Shaping a nanobody against 3-oxoacyl-ACP reductase

The starting design is a 122-residue nanobody with no reliably predicted position on its target, a 3-oxoacyl-ACP reductase from Actinomycetes. All structures and rankings here come from computer prediction, and none has been measured in an experiment.

Target sequence: MYCLDKKQALVLCGTRGIGLGVARSLAGYGCVVTISGNDRARAKEVAQSLPGSDNRSFACDFRNSASVGDKVADTGPYDIVLLNSPGFDPGTIDELSSLQIQQAMELMLFSIQRTVEATLPAMKKNRWGRFIGITSSSLSTPVNGLAGSTIARSAVQSYLKLLANSVSQFGVTVNHVIPGKVDTDRLRSIDVAAAEESGKSVESIKNRTLEEIPLRRYGTPEDIGELVSFLASEKADYITGAGIRCDGGYMKSI

Starting nanobody: QVQLQESGGGLVQAGGSLRLSCTTSGFISGFIFKSWFRQAPGEEREFVGAINLLDGELLYADSVKGRFTISRDNAKNTFYLQMNSLKTEDTAVYYCAALFLDGEDDSPKRYWGQGTQVTVSS

This is the structural model for those sequences.
């Protein structure tokens, strides 16, 4: 179908949420998937749960981007790389220190750059490769409470576009997916916490959010995984430098 | 280890004002709520107000709306409760709390301060 059989895929932050959905989809299409996570036992457990028998895992600490790059170099090479990262602490711009900006950049941009640095040479040699980022709707409509991650993901967007321009001649494509509200354990826990704090039901909290989504449902990690698998395939050879919404119509801008 | 320290409690006459402070140390990233609760003698701990750190939304119990205001100063890792037009019914031990999601399994974890006494005399 997507001709992904035996492609070597790296899924950064693949132990839960969107990353897990991507890992499952790629493995389901025949990729040999390597999962990164911050807990070795959990990452190994997730890798063993994926379709196929040769999936792998490693642990690394994204707060140390050099360590991420080293682990990626040690476990490669890779054909397909999901450039995902952990989330960063909420906070408004007037509360965000220079140190917190540095931390966001280390966690979210430098970890990705180190991963590209470790993986791109093999893709150039093979004249084929796929980088797919996961970004956020905050790129076009900044979220007041997510200042650190908004700044870092804006830098990631620019980095990915410039990378695409530089590597396309080698048959390497670079794109990113822009998710909306995705039904993950994190989102569910946020909804539960909001319900507890407000005295409202979880259903009431969820229904308010659903009113903002034209398709009237949360996306699933599988929705994101299918788009990533398409972008990773040869059918997406002419798609590069793009940001592609997968958000049920959530974002209001064009 | 995360620790929350309240300050600013005391004795005040009805109609008066107090500002409580909550300072966080041993910071763990990923807080999604910072909240104030209170507990009068013989009563269960009750919600006073919170800030949703993801979107900045402020939430207040009906009993304190219009009288209490939540604010914060992240440079000082400090979270405030400004209490105006105090009533004798506001007498309680006030607790700050912070809720974060565990990075491994996204389970909610809540940390509590030790509490500060507010006494409103008639």
């Amino acid at each position: 179908m997507y001709c992904l059989d035996k492609k070597q895929a790296l899924v950064l932050c693949g132990t839960r949420g969107i990353g897990l959905g991507v890992a499952r989809s790629l493995a389901g299409y025949g990729c040999v998937v390597t999962i990164s996570g911050n807990d070795r036992a959990r990452a190994k457990e997730v890798a063993q749960s994926l379709p196929g028998s040769d999936n792998r895992s490693f642990a690394c600490d994204f707060r140390n981007s050099a360590s991420v790059g080293d682990k990626v170099a040690d476990t490669g090479p890779y054909d397909i790389v999901l450039l995902n990262s952990p989330g960063f602490d909420p906070g408004t711009i007037d509360e965000l220190s220079s140190l917190q900006i540095q931390q966001a950049m280390e966690l979210m941009l430098f970890s990705i750059q180190r991963t590209v640095e470790a993986t791109l040479p093999a893709m150039k040699k093979n004249r084929w490769g796929r980088f797919i980022g996961i970004t956020s709707s905050s790129l076009s409509t900044p979220v007041n409470g997510l200042a650190g991650s908004t700044i870092a993901r804006s830098a990631v967007q620019s980095y990915l576009k410039l990378l695409a321009n530089s590597v396309s001649q080698f048959g390497v494509t670079v794109n990113h997916v822009i998710p909306g509200k995705v039904d993950t354990d994190r989102l569910r826990s946020i909804d539960v916490a909001a319900a507890e704090e407000s005295g409202k039901s979880v259903e009431s909290i969820k229904n308010r959010t659903l009113e903002e989504i034209p398709l009237r449902r949360y996306g699933t990690p599988e929705d994101i995984g299918e788009l990533v698998s398409f972008l990773a395939s040869e059918k997406a050879d002419y798609i590069t430098g793009a940001g592609i919404r997968c958000d049920g119509g959530y974002m209001k801008s064009i | 280890q995360v620790q929350l320290q309240e300050s600013g409690g005391g004795l005040v006459q009805a109609g008066g004002s107090l500002r409580l402070s909550c300072t966080t140390s041993g910071f763990i990233s990923g807080f999604i709520f910072k909240s104030w609760f209170r507990q009068a003698p013989g009563e269960e701990r009750e919600f006073v107000g919170a800030i949703n750190l993801l979107d900045g939304e402020l939430l207040y119990a009906d009993s304190v709306k219009g009288r209490f205001t939540i604010s914060r100063d992240n440079a000082k890792n400090t979270f405030y409760l400004q209490m105006n037009s105090l009533k004798t019914e506001d007498t309680a031990v006030y607790y700050c709390a912070a809720l974060f999601l565990d990075g491994e399994d996204d389970s909610p974890k809540r940390y509590w301060g030790q509490g500060t006494q507010v006494t409103v005399s008639s």

Numbering runs sequentially along each chain and follows no antibody scheme. CDR1, CDR2 and CDR3 are the nanobody's binding loops. Each variant is made from, and compared with, the best design so far, called the reference. Every replacement is in the binder.

What happens when CDR2 takes L54D and E57W together? The variant ranks worse, and the starting design remains the reference. A hydrophobic leucine becomes a short acid, while a nearby acid becomes a large aromatic residue. Neither design can be placed on the target with confidence, so contacts cannot explain the result.

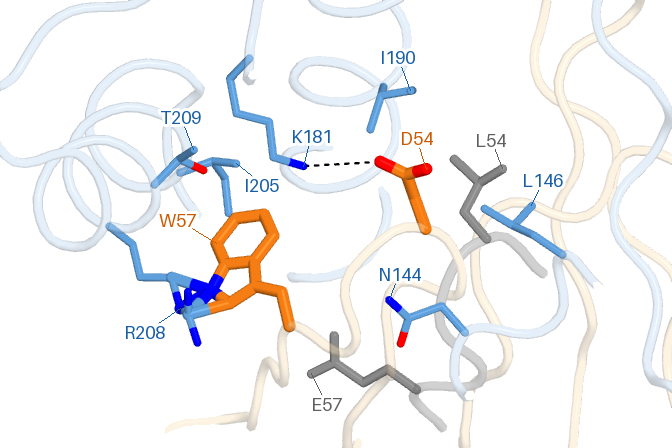
L54D and E57W, with old side chains in gray, new ones in orange, and target residues including N144, L146, I190 and R208 in blue. Here and below, any dashes link polar atoms that lie close in one sampled model; the text follows the consensus of the predictions, so the two can differ.

How does L54S in CDR2 fare alongside E104D in CDR3? This pair ranks worse and is dropped. Serine makes position 54 small and polar, and aspartate shortens the side chain at 104 while keeping its charge. The placement is still uncertain, and the effects of the two replacements cannot be separated.

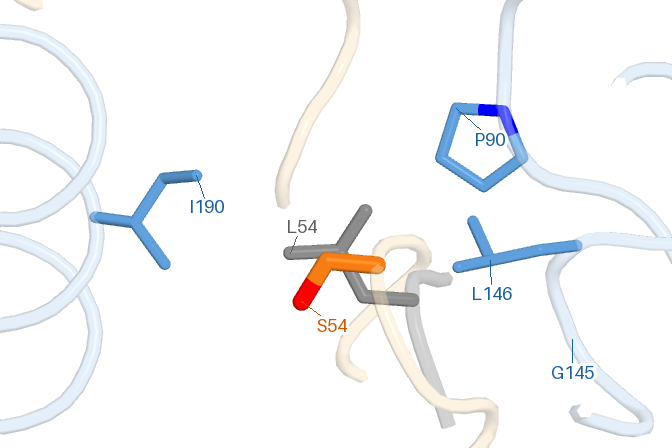
L54S with target residues P90, G145, L146 and I190.

What about F33W in CDR1 combined with L53I in CDR2? The combination is expected to reduce affinity, so the reference stands. Both replacements are chemically conservative, one enlarging an aromatic ring system and the other moving a branch closer to the backbone. There is no dependable model of the complex to show which matters.

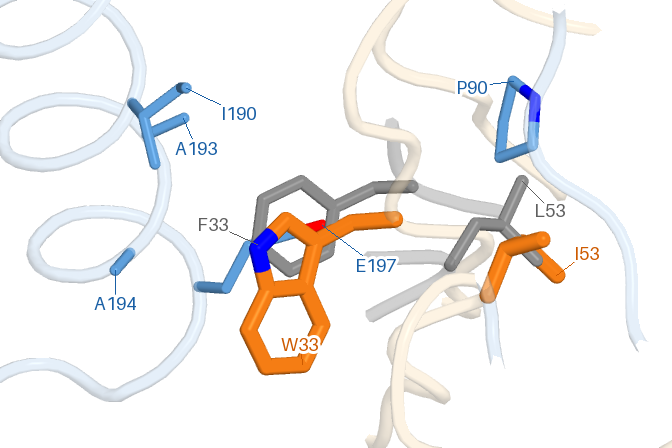
F33W and L53I with target residues P90, I190, A193, A194 and E197.

What does L54E do on its own? It ranks worse and is set aside. The binder again has no settled position, but this time the loss belongs to a single CDR2 replacement. Together with the variants carrying aspartate and serine here, it suggests that position 54 prefers a hydrophobic side chain.

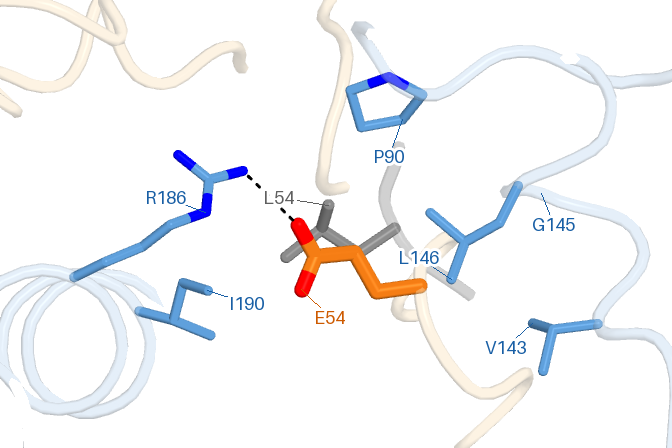
L54E with target residues including P90, V143, L146 and I190.

What follows from making E104M and P108L, both in CDR3? The variant ranks better and becomes the reference. The nanobody now takes a confident position on the target. Binder M104 lies against target P86 and makes a backbone hydrogen bond to target R16, while binder L108 rests on S189 in a target helix.

Exchanging proline for leucine frees the backbone and supplies a longer hydrophobic side chain, which may help CDR3 settle against that helix. Removing the charge at 104 could also contribute, and neither replacement can be credited alone.

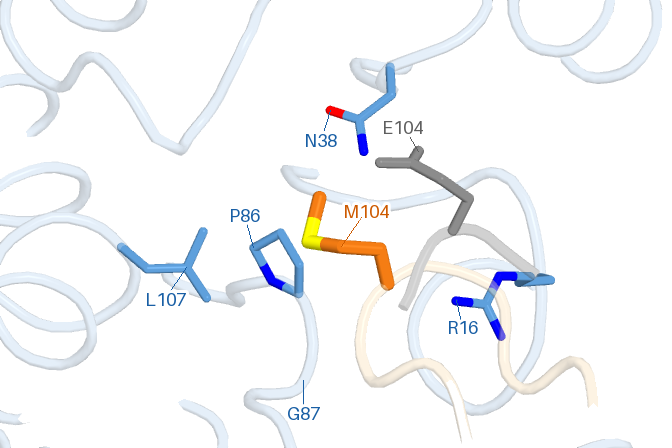
E104M, with the earlier binder laid onto the variant's pose, beside target residues including R16, N38, P86 and G87.

How does the design respond to G103L in CDR3? Affinity is expected to rise, and the replacement is carried forward. The glycine uses its backbone to hydrogen bond with target D89 and the backbone of target G87. Leucine instead nestles against target G87, F88 and R186, with a backbone hydrogen bond to R186. An aromatic ring and the hydrocarbon stem of an arginine are plausible partners for a nonpolar side chain.

The rest of the interface shifts too. Binder S29 switches its hydrogen bond from target Q100 to D89, and binder L108 reaches target A193. Binder G30 and I32 lose their hold on target P90, and binder D106 comes close to the similarly charged target D185. The added packing appears to outweigh these costs.

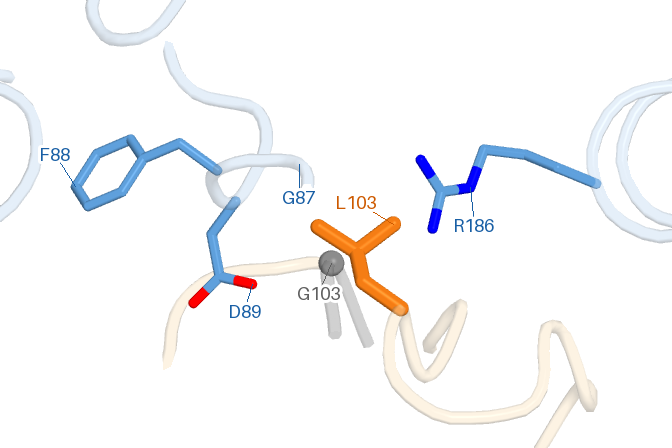
G103L with target residues G87, F88, D89 and R186.

What is the effect of L101P in the same loop? The variant ranks far worse and is discarded. In the reference, binder L101 leans on I190, a hydrophobic residue in a target helix. With proline, the nanobody can no longer be placed reliably. Proline both shortens the side chain's reach and restricts the backbone, so it may remove that contact and distort CDR3 as well.

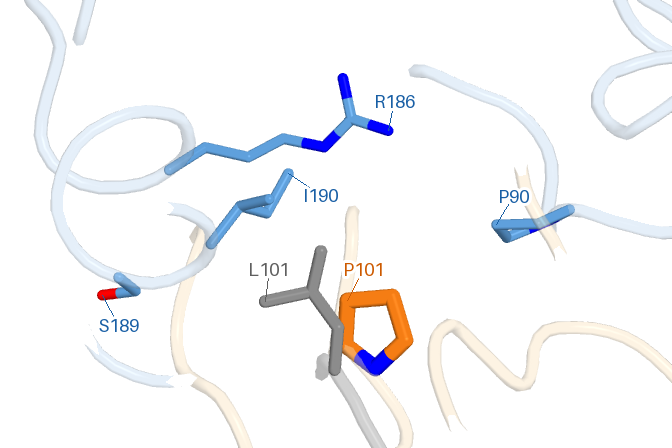
L101P with target residues P90, R186, S189 and I190.

How do L103N and D105Y work together in CDR3? They are expected to reduce affinity greatly, and neither is kept. Binder N103 still touches target G87 and hydrogen bonds to target R186 and the backbone of F88, but lacks leucine's packing against F88 and R186. Binder D105 has a backbone hydrogen bond to target R16, whereas Y105 only grazes target N38.

Nearby, binder L101 loses target I190, binder D106 moves from target D185 toward R16, and binder M104 gains a backbone hydrogen bond to target N38. The new polar contacts seem a poor exchange for the lost hydrophobic ones, although either replacement could be responsible.

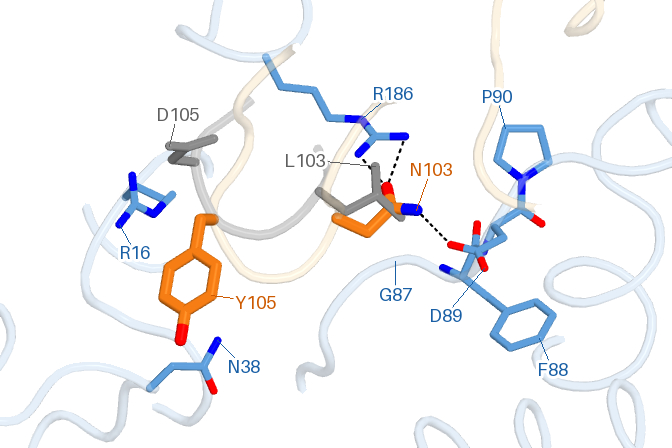
L103N and D105Y with target residues including R16, N38, G87, F88 and R186.

Where does L53I in CDR2, paired with M104D in CDR3, leave the design? It ranks better, and both replacements enter the reference. Position 53 stays at the fringe, where leucine brushes target G145 and isoleucine brushes target T92 as well. Binder M104 by now only skims target R16 and N38, while D104 makes a backbone hydrogen bond to R16. An acid may suit the surroundings of that arginine.

Binder G30 and I32 also recover their contacts with target P90, binder L103 gains a backbone hydrogen bond to target R16, and the close approach of like charges between binder D106 and target D185 disappears. The gain may come from this wider adjustment and cannot be assigned to either replacement. I53 and D104 each appear in an earlier variant that ranks worse, which shows why a residue should not be judged from one pairing.

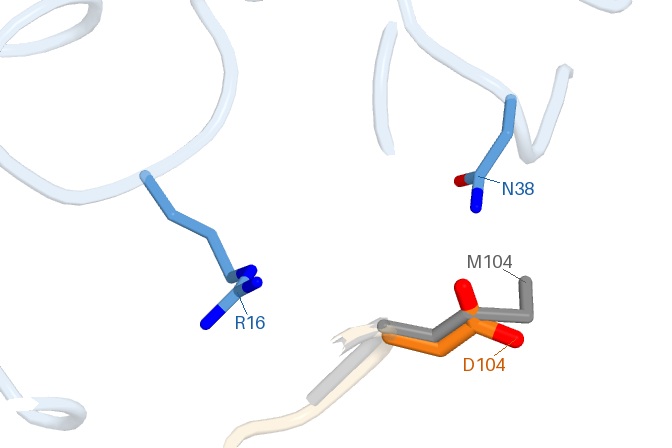
M104D with target residues R16 and N38.

What does F33L do in CDR1? It ranks far worse, leaving the reference unchanged. Binder F33 lies across A193, A194 and E197 on a target helix, and the leucine variant has no trustworthy placement. Small alanines leave a shallow surface that a broad, flat ring can cover, so hydrophobic character alone is probably insufficient here.

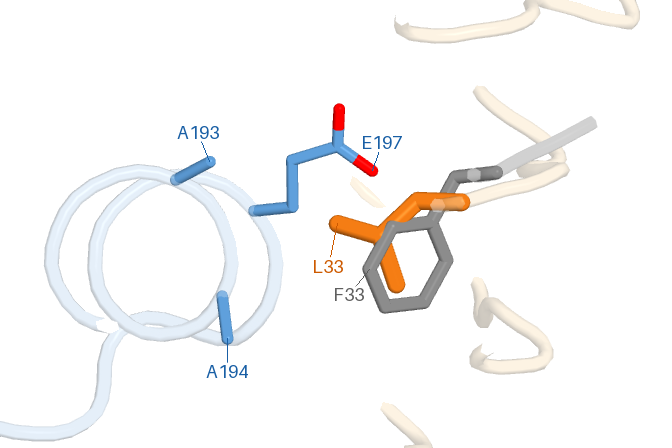
F33L with target residues A193, A194 and E197.

And what of S35R, also in CDR1? A large reduction in affinity is expected, so serine stays. Binder S35 hydrogen bonds to target E197, and with arginine the model loses confidence in where the nanobody sits. Although arginine could in principle pair with glutamate, it may be too long for a space in which serine already reaches its partner.

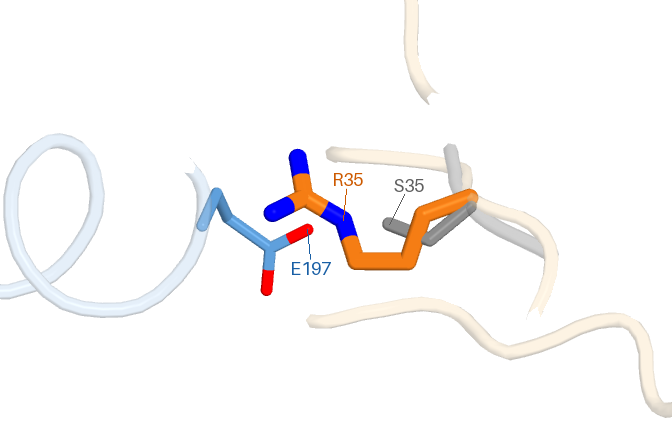
S35R, with the variant laid onto the earlier design's pose, beside target residue E197.

What results when F33S in CDR1 accompanies L108R in CDR3? The variant ranks far worse and is not retained. In the reference, both binder residues cover the same helical stretch of the target, F33 over A193, A194 and E197, and L108 over S189 and A193. The variant has no clear binding position, plausibly because it strips away this nonpolar cover. Since losing the ring is already costly in F33L, the share due to L108R is unknown.

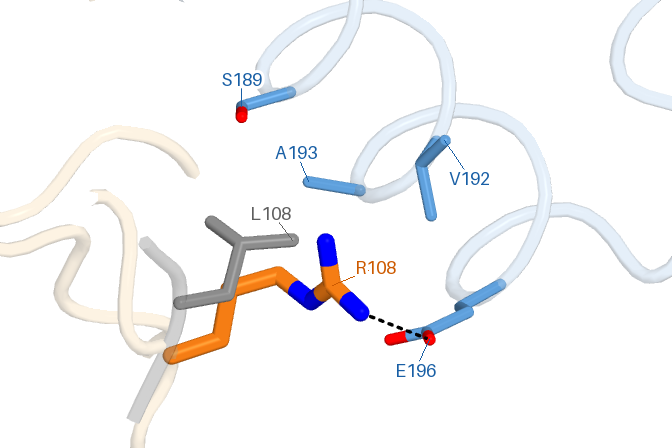
L108R with target residues S189, V192, A193 and E196.

How does L54I in CDR2 compare? It ranks about the same, and the reference keeps leucine. Both side chains sit against target P90 and L146, and both residues form a hydrogen bond from backbone to backbone with target G145. Isoleucine gives up target I190, binder G30 and I32 lose target P90, and binder L103 loses its bond to target R16. The contacts do not explain why these losses cost so little, but the result fits a preference for hydrophobic residues at 54.

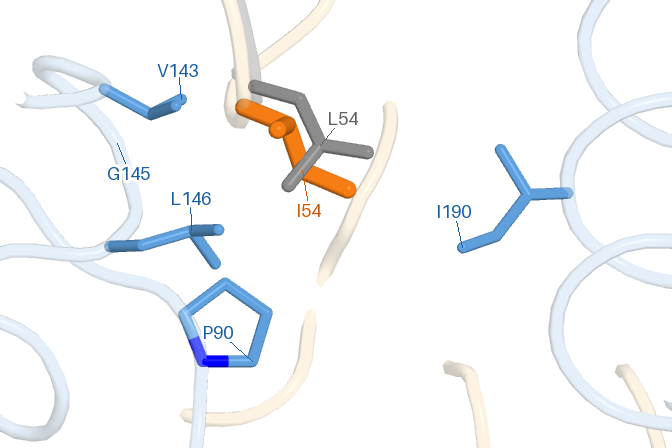
L54I with target residues P90, V143, G145, L146 and I190.

What changes with S29I in CDR1? The replacement is expected to enhance affinity, and this variant becomes the reference. Serine touches and hydrogen bonds to target D89. Isoleucine gives up the hydrogen bond but fits into a wider patch formed by target F88, D89, G91, E95, L96 and Q100. Burying a branched hydrophobic side chain beside the target's phenylalanine and leucine probably more than repays the lost bond.

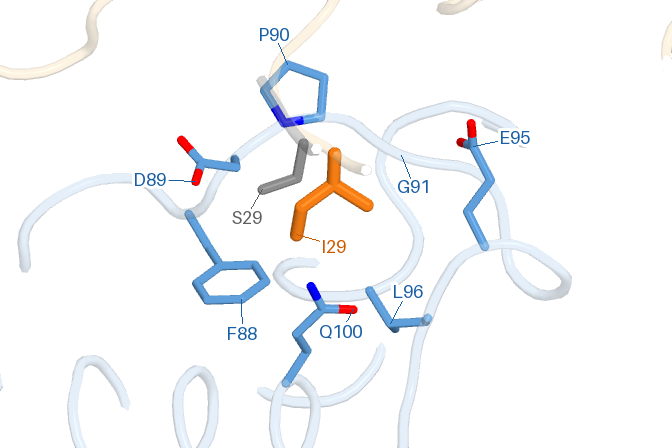
S29I with target residues including F88, D89, G91, E95, L96 and Q100.

How does R110T in CDR3 affect the ranking? The variant ranks worse, so arginine is retained. Binder R110 forms a salt bridge with target E197, whereas threonine makes no lasting contact with the target. The likely cause is the loss of a positive charge on a side chain long enough to reach the acid.

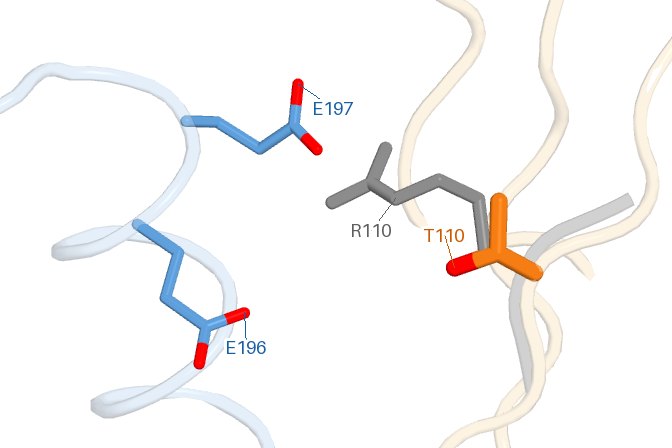
R110T with target residues E196 and E197.

What happens with F33V in CDR1? It is expected to reduce affinity, and the reference keeps phenylalanine. Valine still meets target A193 and E197 but misses A194, and binder L59 loses target E197. New contacts form from binder I32 to target A193 and from binder L108 to target V192, along with a salt bridge from binder R110 to target E196. These apparently fail to make up for the ring, in keeping with the leucine and serine variants at this position.

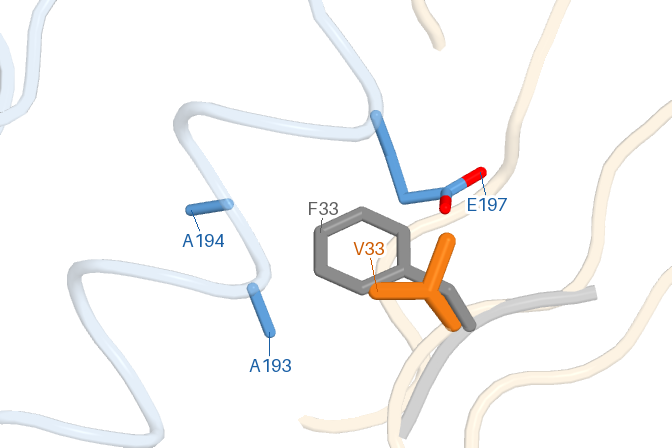
F33V with target residues A193, A194 and E197.

The best design overall is the reference reached with S29I. Relative to the start it carries S29I, L53I, G103L, E104D and P108L. It ranks far better than the starting nanobody and has a confidently predicted interface.

Final nanobody: QVQLQESGGGLVQAGGSLRLSCTTSGFIIGFIFKSWFRQAPGEEREFVGAINILDGELLYADSVKGRFTISRDNAKNTFYLQMNSLKTEDTAVYYCAALFLDLDDDSLKRYWGQGTQVTVSS

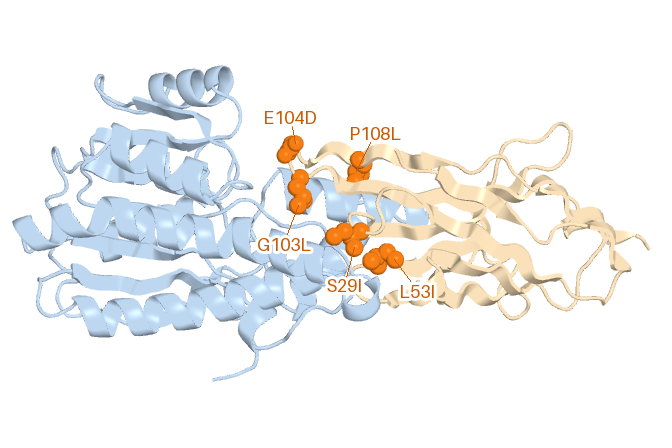
The whole final complex, with the target in pale blue, the binder in pale orange and the side chains that differ from the start as orange spheres.

Against this target, the predictions favor hydrophobic side chains spread across all three binding loops. Binder I29 and L103 cover the target loop around F88. Leucine or isoleucine at binder position 54 meets target P90 and L146, while binder L101 and L108 follow the target's helical surface at S189, I190 and A193. At binder position 33, phenylalanine is preferred over the smaller residues tried, and tryptophan, tested only in a pair, shows no advantage.

The favored design surrounds this packing with matched polar groups. Target E197 takes a hydrogen bond from the small binder S35 and a salt bridge from the long, positive binder R110. The model also pairs binder K34 and R72 with target E95, binder E57 with target R208, and binder D106 with target R16 and R186, though no variant tests these salt bridges in isolation. On the binder, the predictions argue against shrinking F33, putting arginine at 35 or proline at 101, and removing the charge at 110. They also disfavor polar or acidic residues at 54 and, on the weaker evidence of paired replacements, polar residues in place of the leucines at 103 and 108.